Student: What is the target, and where does the binder sit?

Tutor: It is a Granulicella protein containing a dehydrogenase E1 component domain. The site combines helix, strand and loop, with hydrophobic side chains among charged ones.

Student: The target sequence is: MSNKTLRAMYSRMVKVRAMLGSTRRKKPGMDDVACWVSTLAGTNEEDVVFGCREDQALAIARGLSQVTRKDTIIQGGVERLYAAIGAARTLRGSRLAVGFFERHEVEKSGWVEALRYAVELPLIVVVLPRWKGRENEGDLCREARDAGVPGIPVDGQDAVALYRVAQESIGRARAHGGAALIEGVRFRLSKGADKSAVASTAVEELGKYLLRRGVAKQSWMNSIAS

The starting nanobody, numbered sequentially along its chain, is: QVQLVETGGGLVQTGGSLRLSCKASGRTDNIYYMGWFRQAPGKERDFVAKIIVKIDSPTYADSVKGRFTISRDNASNMVYLLMNNLKPEDTAVYYCAAEQLVEYGGSYWRFKTYWGQGTQVTVSS

Structure prediction before any mutation:
Amino acid sequence: MSNKTLRAMYSRMVKVRAMLGSTRRKKPGMDDVACWVSTLAGTNEEDVVFGCREDQALAIARGLSQVTRKDTIIQGGVERLYAAIGAARTLRGSRLAVGFFERHEVEKSGWVEALRYAVELPLIVVVLPRWKGRENEGDLCREARDAGVPGIPVDGQDAVALYRVAQESIGRARAHGGAALIEGVRFRLSKGADKSAVASTAVEELGKYLLRRGVAKQSWMNSIAS
Amino acid sequence: QVQLVETGGGLVQTGGSLRLSCKASGRTDNIYYMGWFRQAPGKERDFVAKIIVKIDSPTYADSVKGRFTISRDNASNMVYLLMNNLKPEDTAVYYCAAEQLVEYGGSYWRFKTYWGQGTQVTVSS
Repeated sequence: MSNKTLRAMYSRMVKVRAMLGSTRRKKPGMDDVACWVSTLAGTNEEDVVFGCREDQALAIARGLSQVTRKDTIIQGGVERLYAAIGAARTLRGSRLAVGFFERHEVEKSGWVEALRYAVELPLIVVVLPRWKGRENEGDLCREARDAGVPGIPVDGQDAVALYRVAQESIGRARAHGGAALIEGVRFRLSKGADKSAVASTAVEELGKYLLRRGVAKQSWMNSIAS
Repeated sequence: QVQLVETGGGLVQTGGSLRLSCKASGRTDNIYYMGWFRQAPGKERDFVAKIIVKIDSPTYADSVKGRFTISRDNASNMVYLLMNNLKPEDTAVYYCAAEQLVEYGGSYWRFKTYWGQGTQVTVSS
């Protein structure tokens, strides 16, 4: 992953978080930006994106100045999955579809079962972490595997790990290897070693990574946040 | 960490049949598909057929649909390719393939494809 890509991801994550914070007053401290930006960094304008979030946040995550007709917001999780499956069936060449889902949406009747229809399709399914409340008692990645779709759990705060898994899954889909499900999980919260959801967000973790590697200076990161 | 061994290749006349076999050994948990690819001289490996292990679901290249049948024996980790109505254009080295999702520690997961050594299929006019 290039230094240019790392800086672009940081910048986009900061901007998406700021926009979501201004329009999502009910979810302060939620940090899904790594799941969005890290996955979409591997996509291009020919790919189709189905979101559960604001249109402009998706455009920023993709590195676009405005929403394209290829970005679709559908509120119902099952409906969104079927729409993404339908779109993926029509794609030619190396194009793919990406669908984003909140955790509560995948728990609705029929959602997991529908994955069977995605198996051979160029579709990346991204499930966002549940940052508060009870953990899902089931194992979503195993359920996906049982339906024939590889399921990959990734720390939802780790933009670098998310990017790596997304690039592997996207490359496979473009080469007609089929669909994959990426489950963003809250490993750090469940392990209890690091505390305080206030002190450690995906933006902060990527920022630390950039500093440690000498990819960016603190002054640059401050200028992006302003 | 997965070894694949193909058998069953050979020489056959146009319209004939062959059955290829592939045995997977080693660390065979979390294999997502097993399948067959083929490579004619001077060409890239082309997809032939695969079977999604967990749901026993076969997929075929258009060029072999209706003529080839992939099947699997879960107990023995064997996959088979029954090739009927063979044509000269089916002449190639046939490779068994398996895809495994491998964890490299923490959140580092990768798709890895394992290949057999190949078995020659020659279809004479």

How are mutations judged?

Tutor: Each round is compared with the parent, the best design so far. Structures and binding effects alike are computed estimates, not measurements.

Student: Does Phe111→Ser, in the binder's CDR3, favour binding?

Tutor: It is predicted to disfavour it greatly. Phe111 lies against the target's Pro150, Ile152, Glu168 and Arg172. Serine probably cannot fill that space, and the binder has no reliable placement.

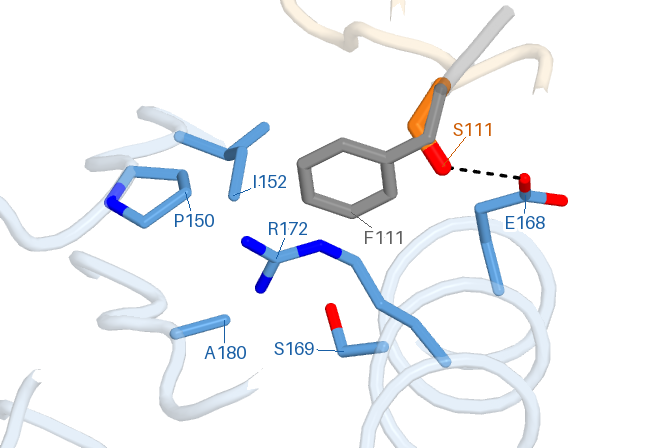
Phe111→Ser near Pro150, Ile152 and Arg172, with the old side chain gray, the new orange and the target blue. Here and below, any dashes link polar atoms that lie close in one sampled model; the description keeps to bonds found in a majority of the models.

Student: Are Tyr104→Ala and Arg110→Ser, both in CDR3, likely to reinforce the interaction?

Tutor: No, likely to undermine it badly. Tyr104 has no lasting contact, while Arg110 forms a salt bridge with the target's Glu168. Losing that may be what unsettles the pose, but the mutations come together.

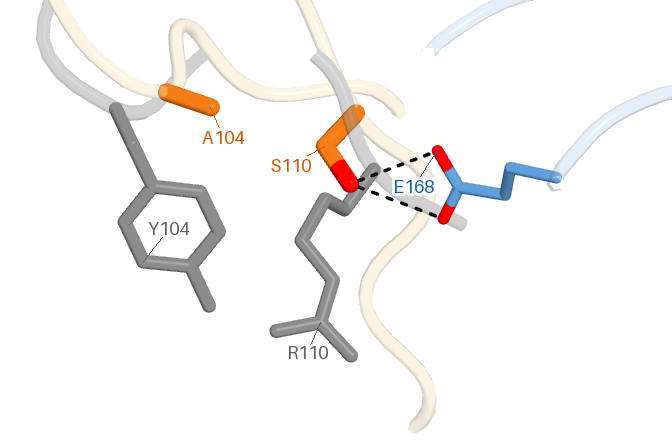
Arg110→Ser and Tyr104→Ala, with the target's Glu168.

Student: With Tyr32→Asn in CDR1 plus Tyr104→Ala, does the binder hold on as well?

Tutor: About as well, by prediction. Asn32 keeps tyrosine's contact with the target's Pro150 but loses Arg145, and the binder's Thr59 stops packing against Glu120. Ala104 makes no lasting contact either. The parent stays.

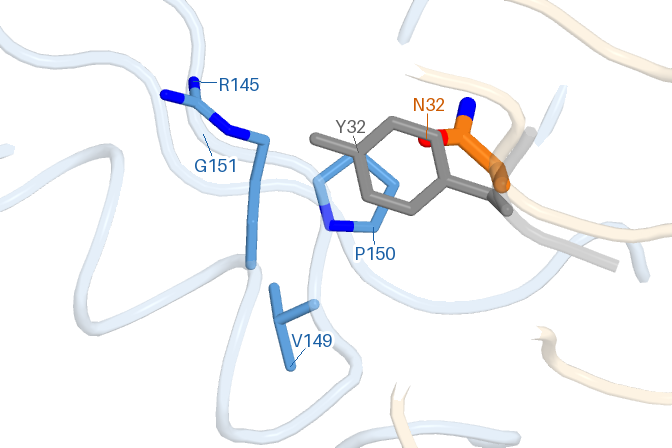
Tyr32→Asn beside Arg145 and Pro150.

Student: Following Leu101→Gly and Arg110→Met in CDR3, how does binding compare?

Tutor: It is predicted to be far worse, with an uncertain pose. Glycine removes the side chain touching the target's Ile152, and methionine cannot form a salt bridge with Glu168. Either could matter.

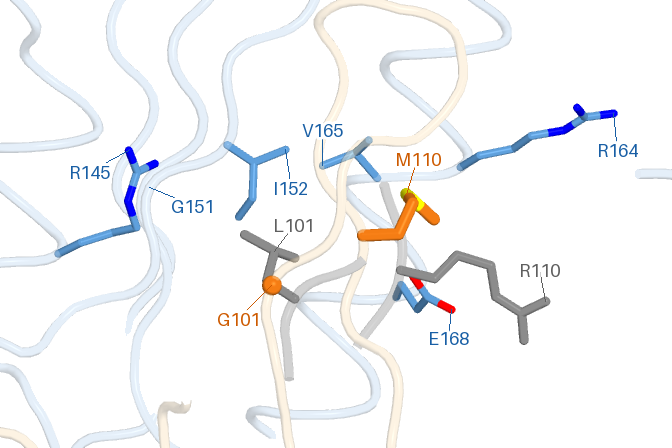
Leu101→Gly and Arg110→Met near Ile152 and Glu168.

Student: Is Phe111→Pro a downgrade?

Tutor: Yes, a large predicted one, leaving no dependable pose. Proline lacks the ring's reach across Pro150 and Ile152, and may also distort the loop.

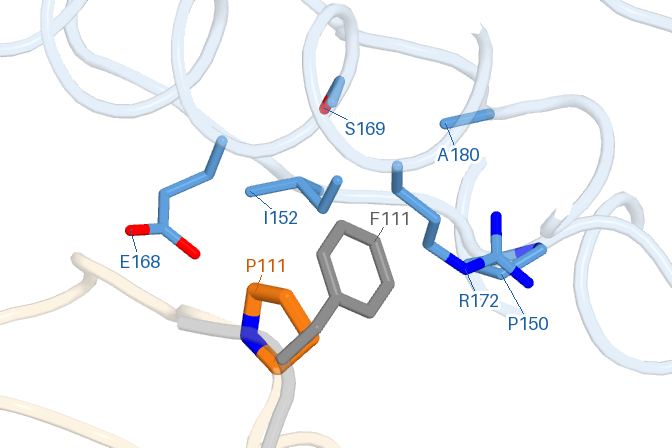
Phe111→Pro laid onto the parent's pose, near Pro150, Ile152 and Arg172.

Student: Would Leu101→Asn make the binder bind differently?

Tutor: Yes, much more weakly in the model, which cannot place it reliably. Asparagine is close to leucine in size but polar, so the target's Ile152 presumably wants a hydrophobic partner.

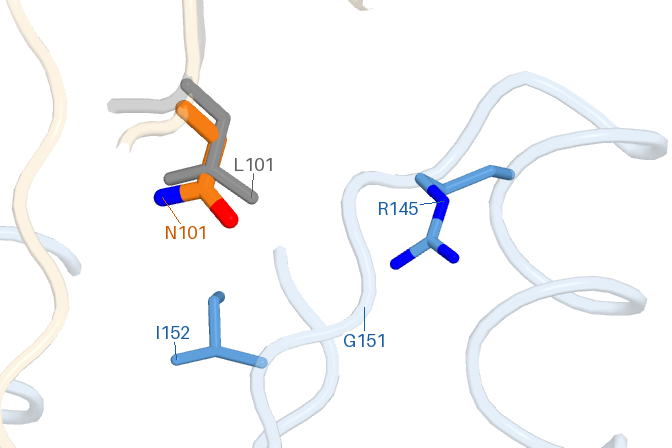
Leu101→Asn beside Ile152.

Student: Do Ser107→Glu and Phe111→Gly, in CDR3, favour binding?

Tutor: They are predicted to disfavour it heavily, and the pose becomes doubtful. Glutamate brings charge where serine touches the target's Val154, while glycine deletes the ring. Earlier rounds suggest the deletion could suffice, so Glu107 cannot be judged.

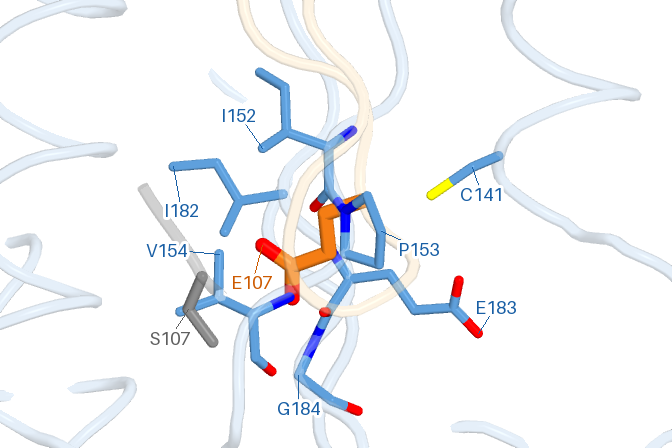
Ser107→Glu laid onto the parent's pose, near Pro153 and Val154.

Student: Is Trp109→Ile, in CDR3, likely to reinforce the interaction?

Tutor: No, likely to leave it much as is. Tryptophan covers the target's Ile152 and Pro153; isoleucine touches Ile152, Val165 and Glu168, while the binder's Leu101 slips off Ile152. One hydrophobic arrangement seemingly substitutes for another. The parent keeps Trp109.

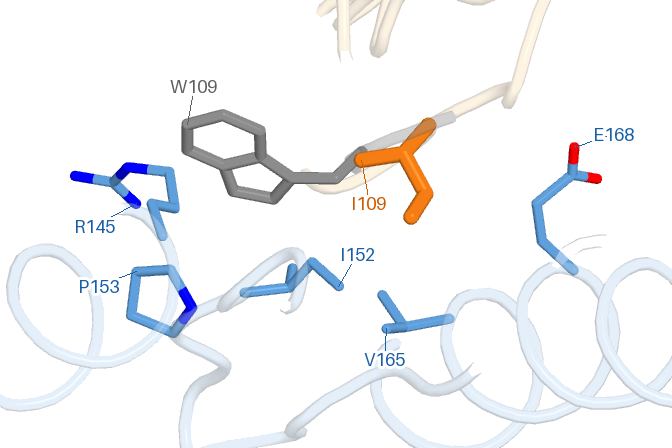
Trp109→Ile among Ile152, Pro153, Val165 and Glu168.

Student: Does the Phe111→His variant hold on as well?

Tutor: No, far less well by prediction, with no settled position. Histidine is a ring too, but smaller and more polar, probably a poor match for Pro150 and Ile152.

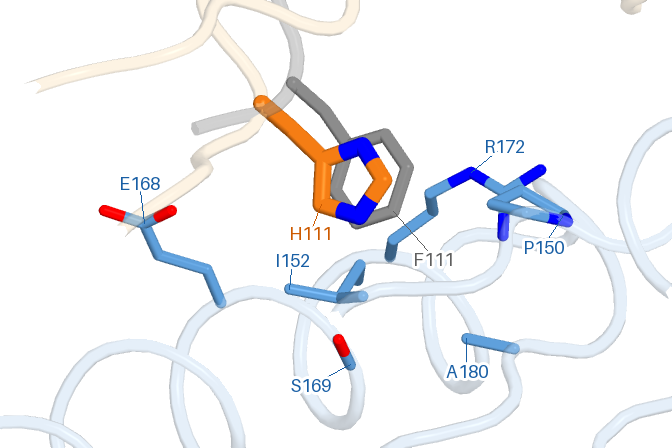
Phe111→His near Pro150, Ile152 and Arg172.

Student: Following Tyr32→Asn alone, how does binding compare?

Tutor: It is predicted to be better, making this the parent. Tyrosine's packing against Arg145 and Pro150 gives way to light brushes with Pro150 and Arg172, and the binder's Tyr108 loses its hydrogen bond to Arg164. Those contacts do not explain the gain. The comparison does suggest that Tyr104→Ala offsets it in the earlier pairing.

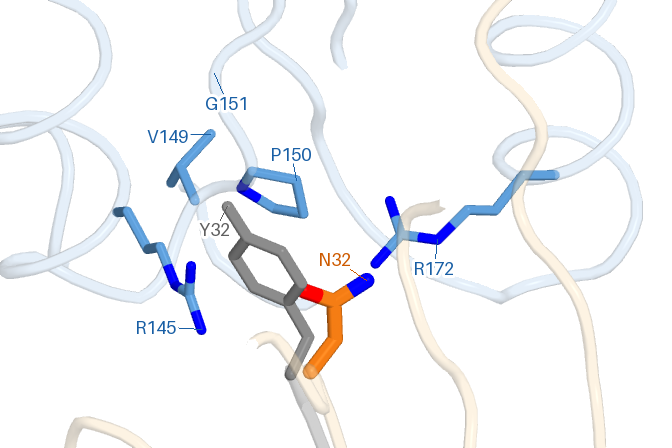
Tyr32→Asn near Arg145, Pro150 and Arg172.

Student: Is Phe111→Trp a downgrade?

Tutor: Yes, a steep predicted one, without a trustworthy pose. In this parent, Phe111 adds a backbone hydrogen bond with Glu168 to its usual packing. Tryptophan may be too bulky, which suggests a close fit around phenylalanine.

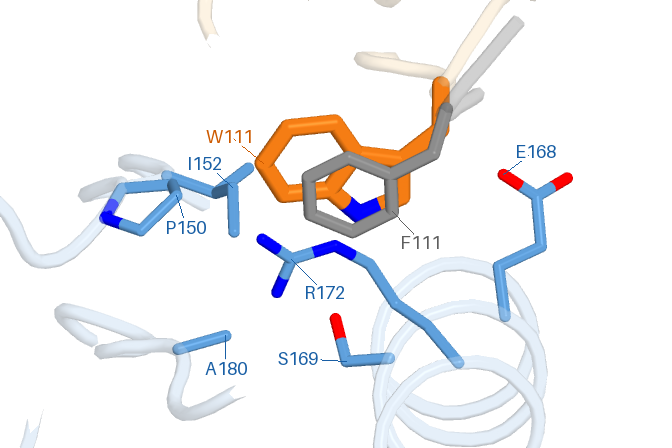
Phe111→Trp near Pro150, Ile152 and Glu168.

Student: Would Pro58→Gln in CDR2, with Leu101→Phe, change binding?

Tutor: Yes, it is expected to be far weaker, and the placement is unclear. Pro58 has no regular contact but may shape its loop; phenylalanine may crowd Ile152 where leucine fits. Neither can be singled out.

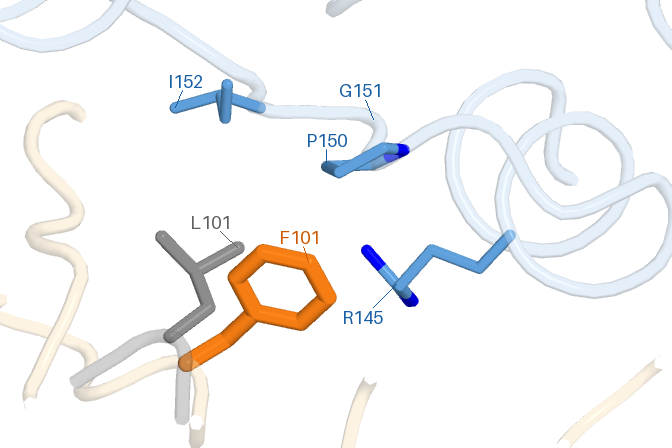
Leu101→Phe near Pro150 and Ile152.

Student: Does Lys54→Ala, in CDR2, favour binding?

Tutor: It is predicted to favour it, and is carried forward. Lysine touches the target's Arg145 and forms a salt bridge with Asp146; alanine simply rests against Asp146. Perhaps the bridge does not repay the cost of holding a flexible, positive side chain beside Arg145.

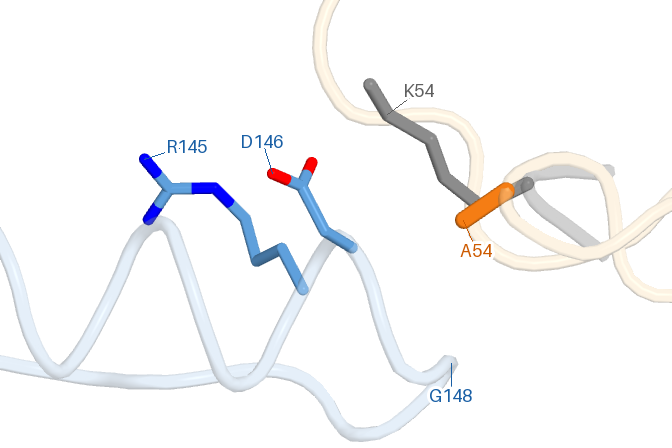
Lys54→Ala beside Arg145 and Asp146.

Student: Is Glu99→Asp, in CDR3, likely to reinforce the interaction?

Tutor: No, likely to undermine it. Both acids pack and form a salt bridge with the target's Arg172, but the binder's Trp109 loses a contact it has by now with Val165. The shorter side chain may pull the loop out of position.

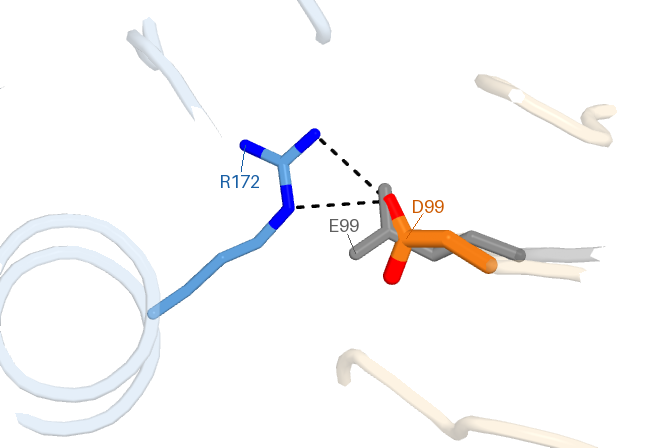
Glu99→Asp beside Arg172.

Student: Does the Leu101→Ser variant hold on as well?

Tutor: No, the predicted hold is much weaker. Serine leaves Ile152 and only grazes Pro150. Trp109 loses Val165, and Phe111 its hydrogen bond to Glu168. New contacts, from the binder's Lys50 to the Gly177 backbone and from Ile52 to Gly148, apparently cannot replace that hydrophobic packing.

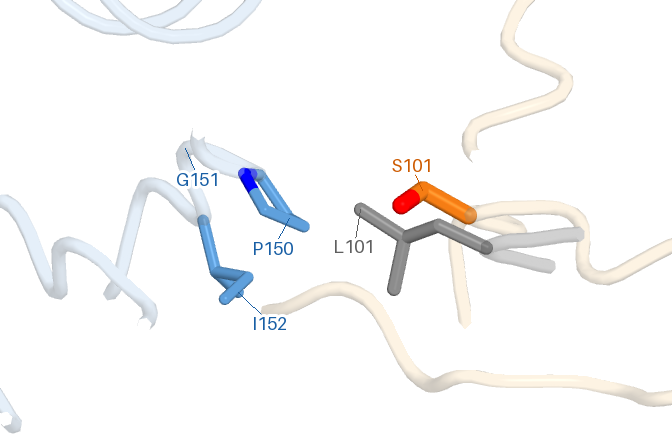
Leu101→Ser near Pro150 and Ile152.

Student: Following Asn30→Arg in CDR1 and Ile52→Val in CDR2, how does binding compare?

Tutor: It is predicted to be better, and both enter the parent. Arg30 lies against the target's Arg145, which asparagine only skims; arginines can stack despite their like charges. Val52 keeps isoleucine's hydrophobic contact with Val119. The credit cannot be divided.

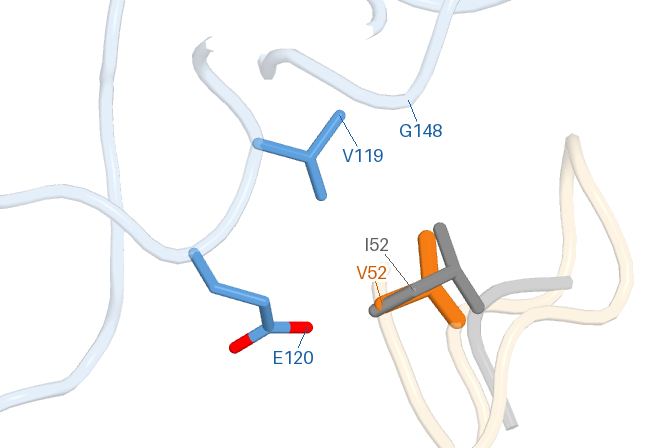
Ile52→Val beside Val119.

Student: Is Arg30→Tyr with Asn32→Ile, in CDR1, a downgrade?

Tutor: Yes, a large predicted one. The positions still touch Arg145 and Pro150 respectively, but CDR3 contacts shift: Tyr108 gains Val154, Ala161 and Val165, while Trp109 loses Ile152 and Phe111 its packing against Glu168. The more hydrophobic pair may nudge the binder out of its seat.

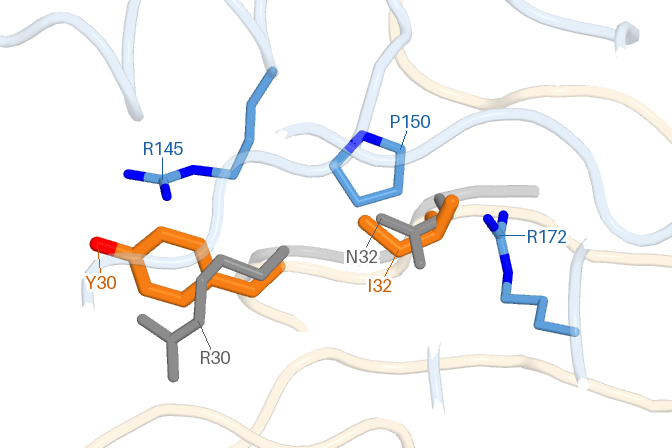
Arg30→Tyr and Asn32→Ile near Arg145 and Pro150.

Student: Which design is best overall?

Tutor: The one carrying Asn30→Arg, Tyr32→Asn, Ile52→Val and Lys54→Ala. Its predicted binding is far better than the start's, and its interface is confidently modelled.

Its sequence is: QVQLVETGGGLVQTGGSLRLSCKASGRTDRINYMGWFRQAPGKERDFVAKIVVAIDSPTYADSVKGRFTISRDNASNMVYLLMNNLKPEDTAVYYCAAEQLVEYGGSYWRFKTYWGQGTQVTVSS

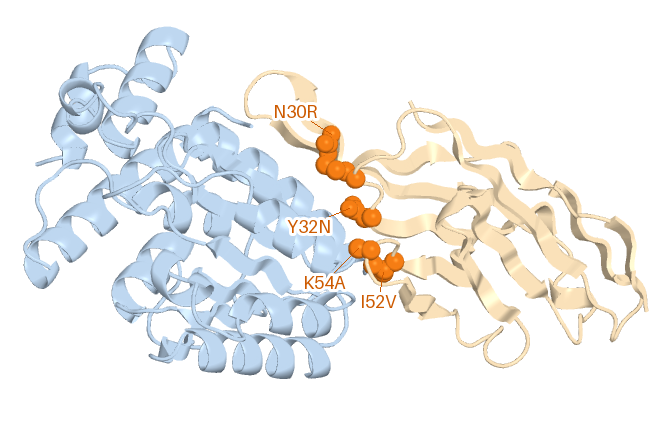
The final complex, target pale blue and binder pale orange, with mutated side chains as orange spheres.

Student: So what does this target want from a binder?

Tutor: The predictions favour hydrophobic CDR3 side chains around the target's Pro150 and Ile152: phenylalanine at 111, leucine at 101, and tryptophan or isoleucine at 109. Beside them, they favour Glu99 pairing with Arg172, and probably Arg110 with Glu168, though Arg110 is never mutated alone.

In the other loops they favour asparagine at 32, alanine against Asp146 at 54, and Arg30 with Val52 as a pair, facing Arg145 and Val119.

They argue against smaller, polar or bulkier replacements for Phe111, polar residues at 101, shortening Glu99, and combining Tyr30 with Ile32. And as Lys54 suggests, a salt bridge is not automatically worth keeping.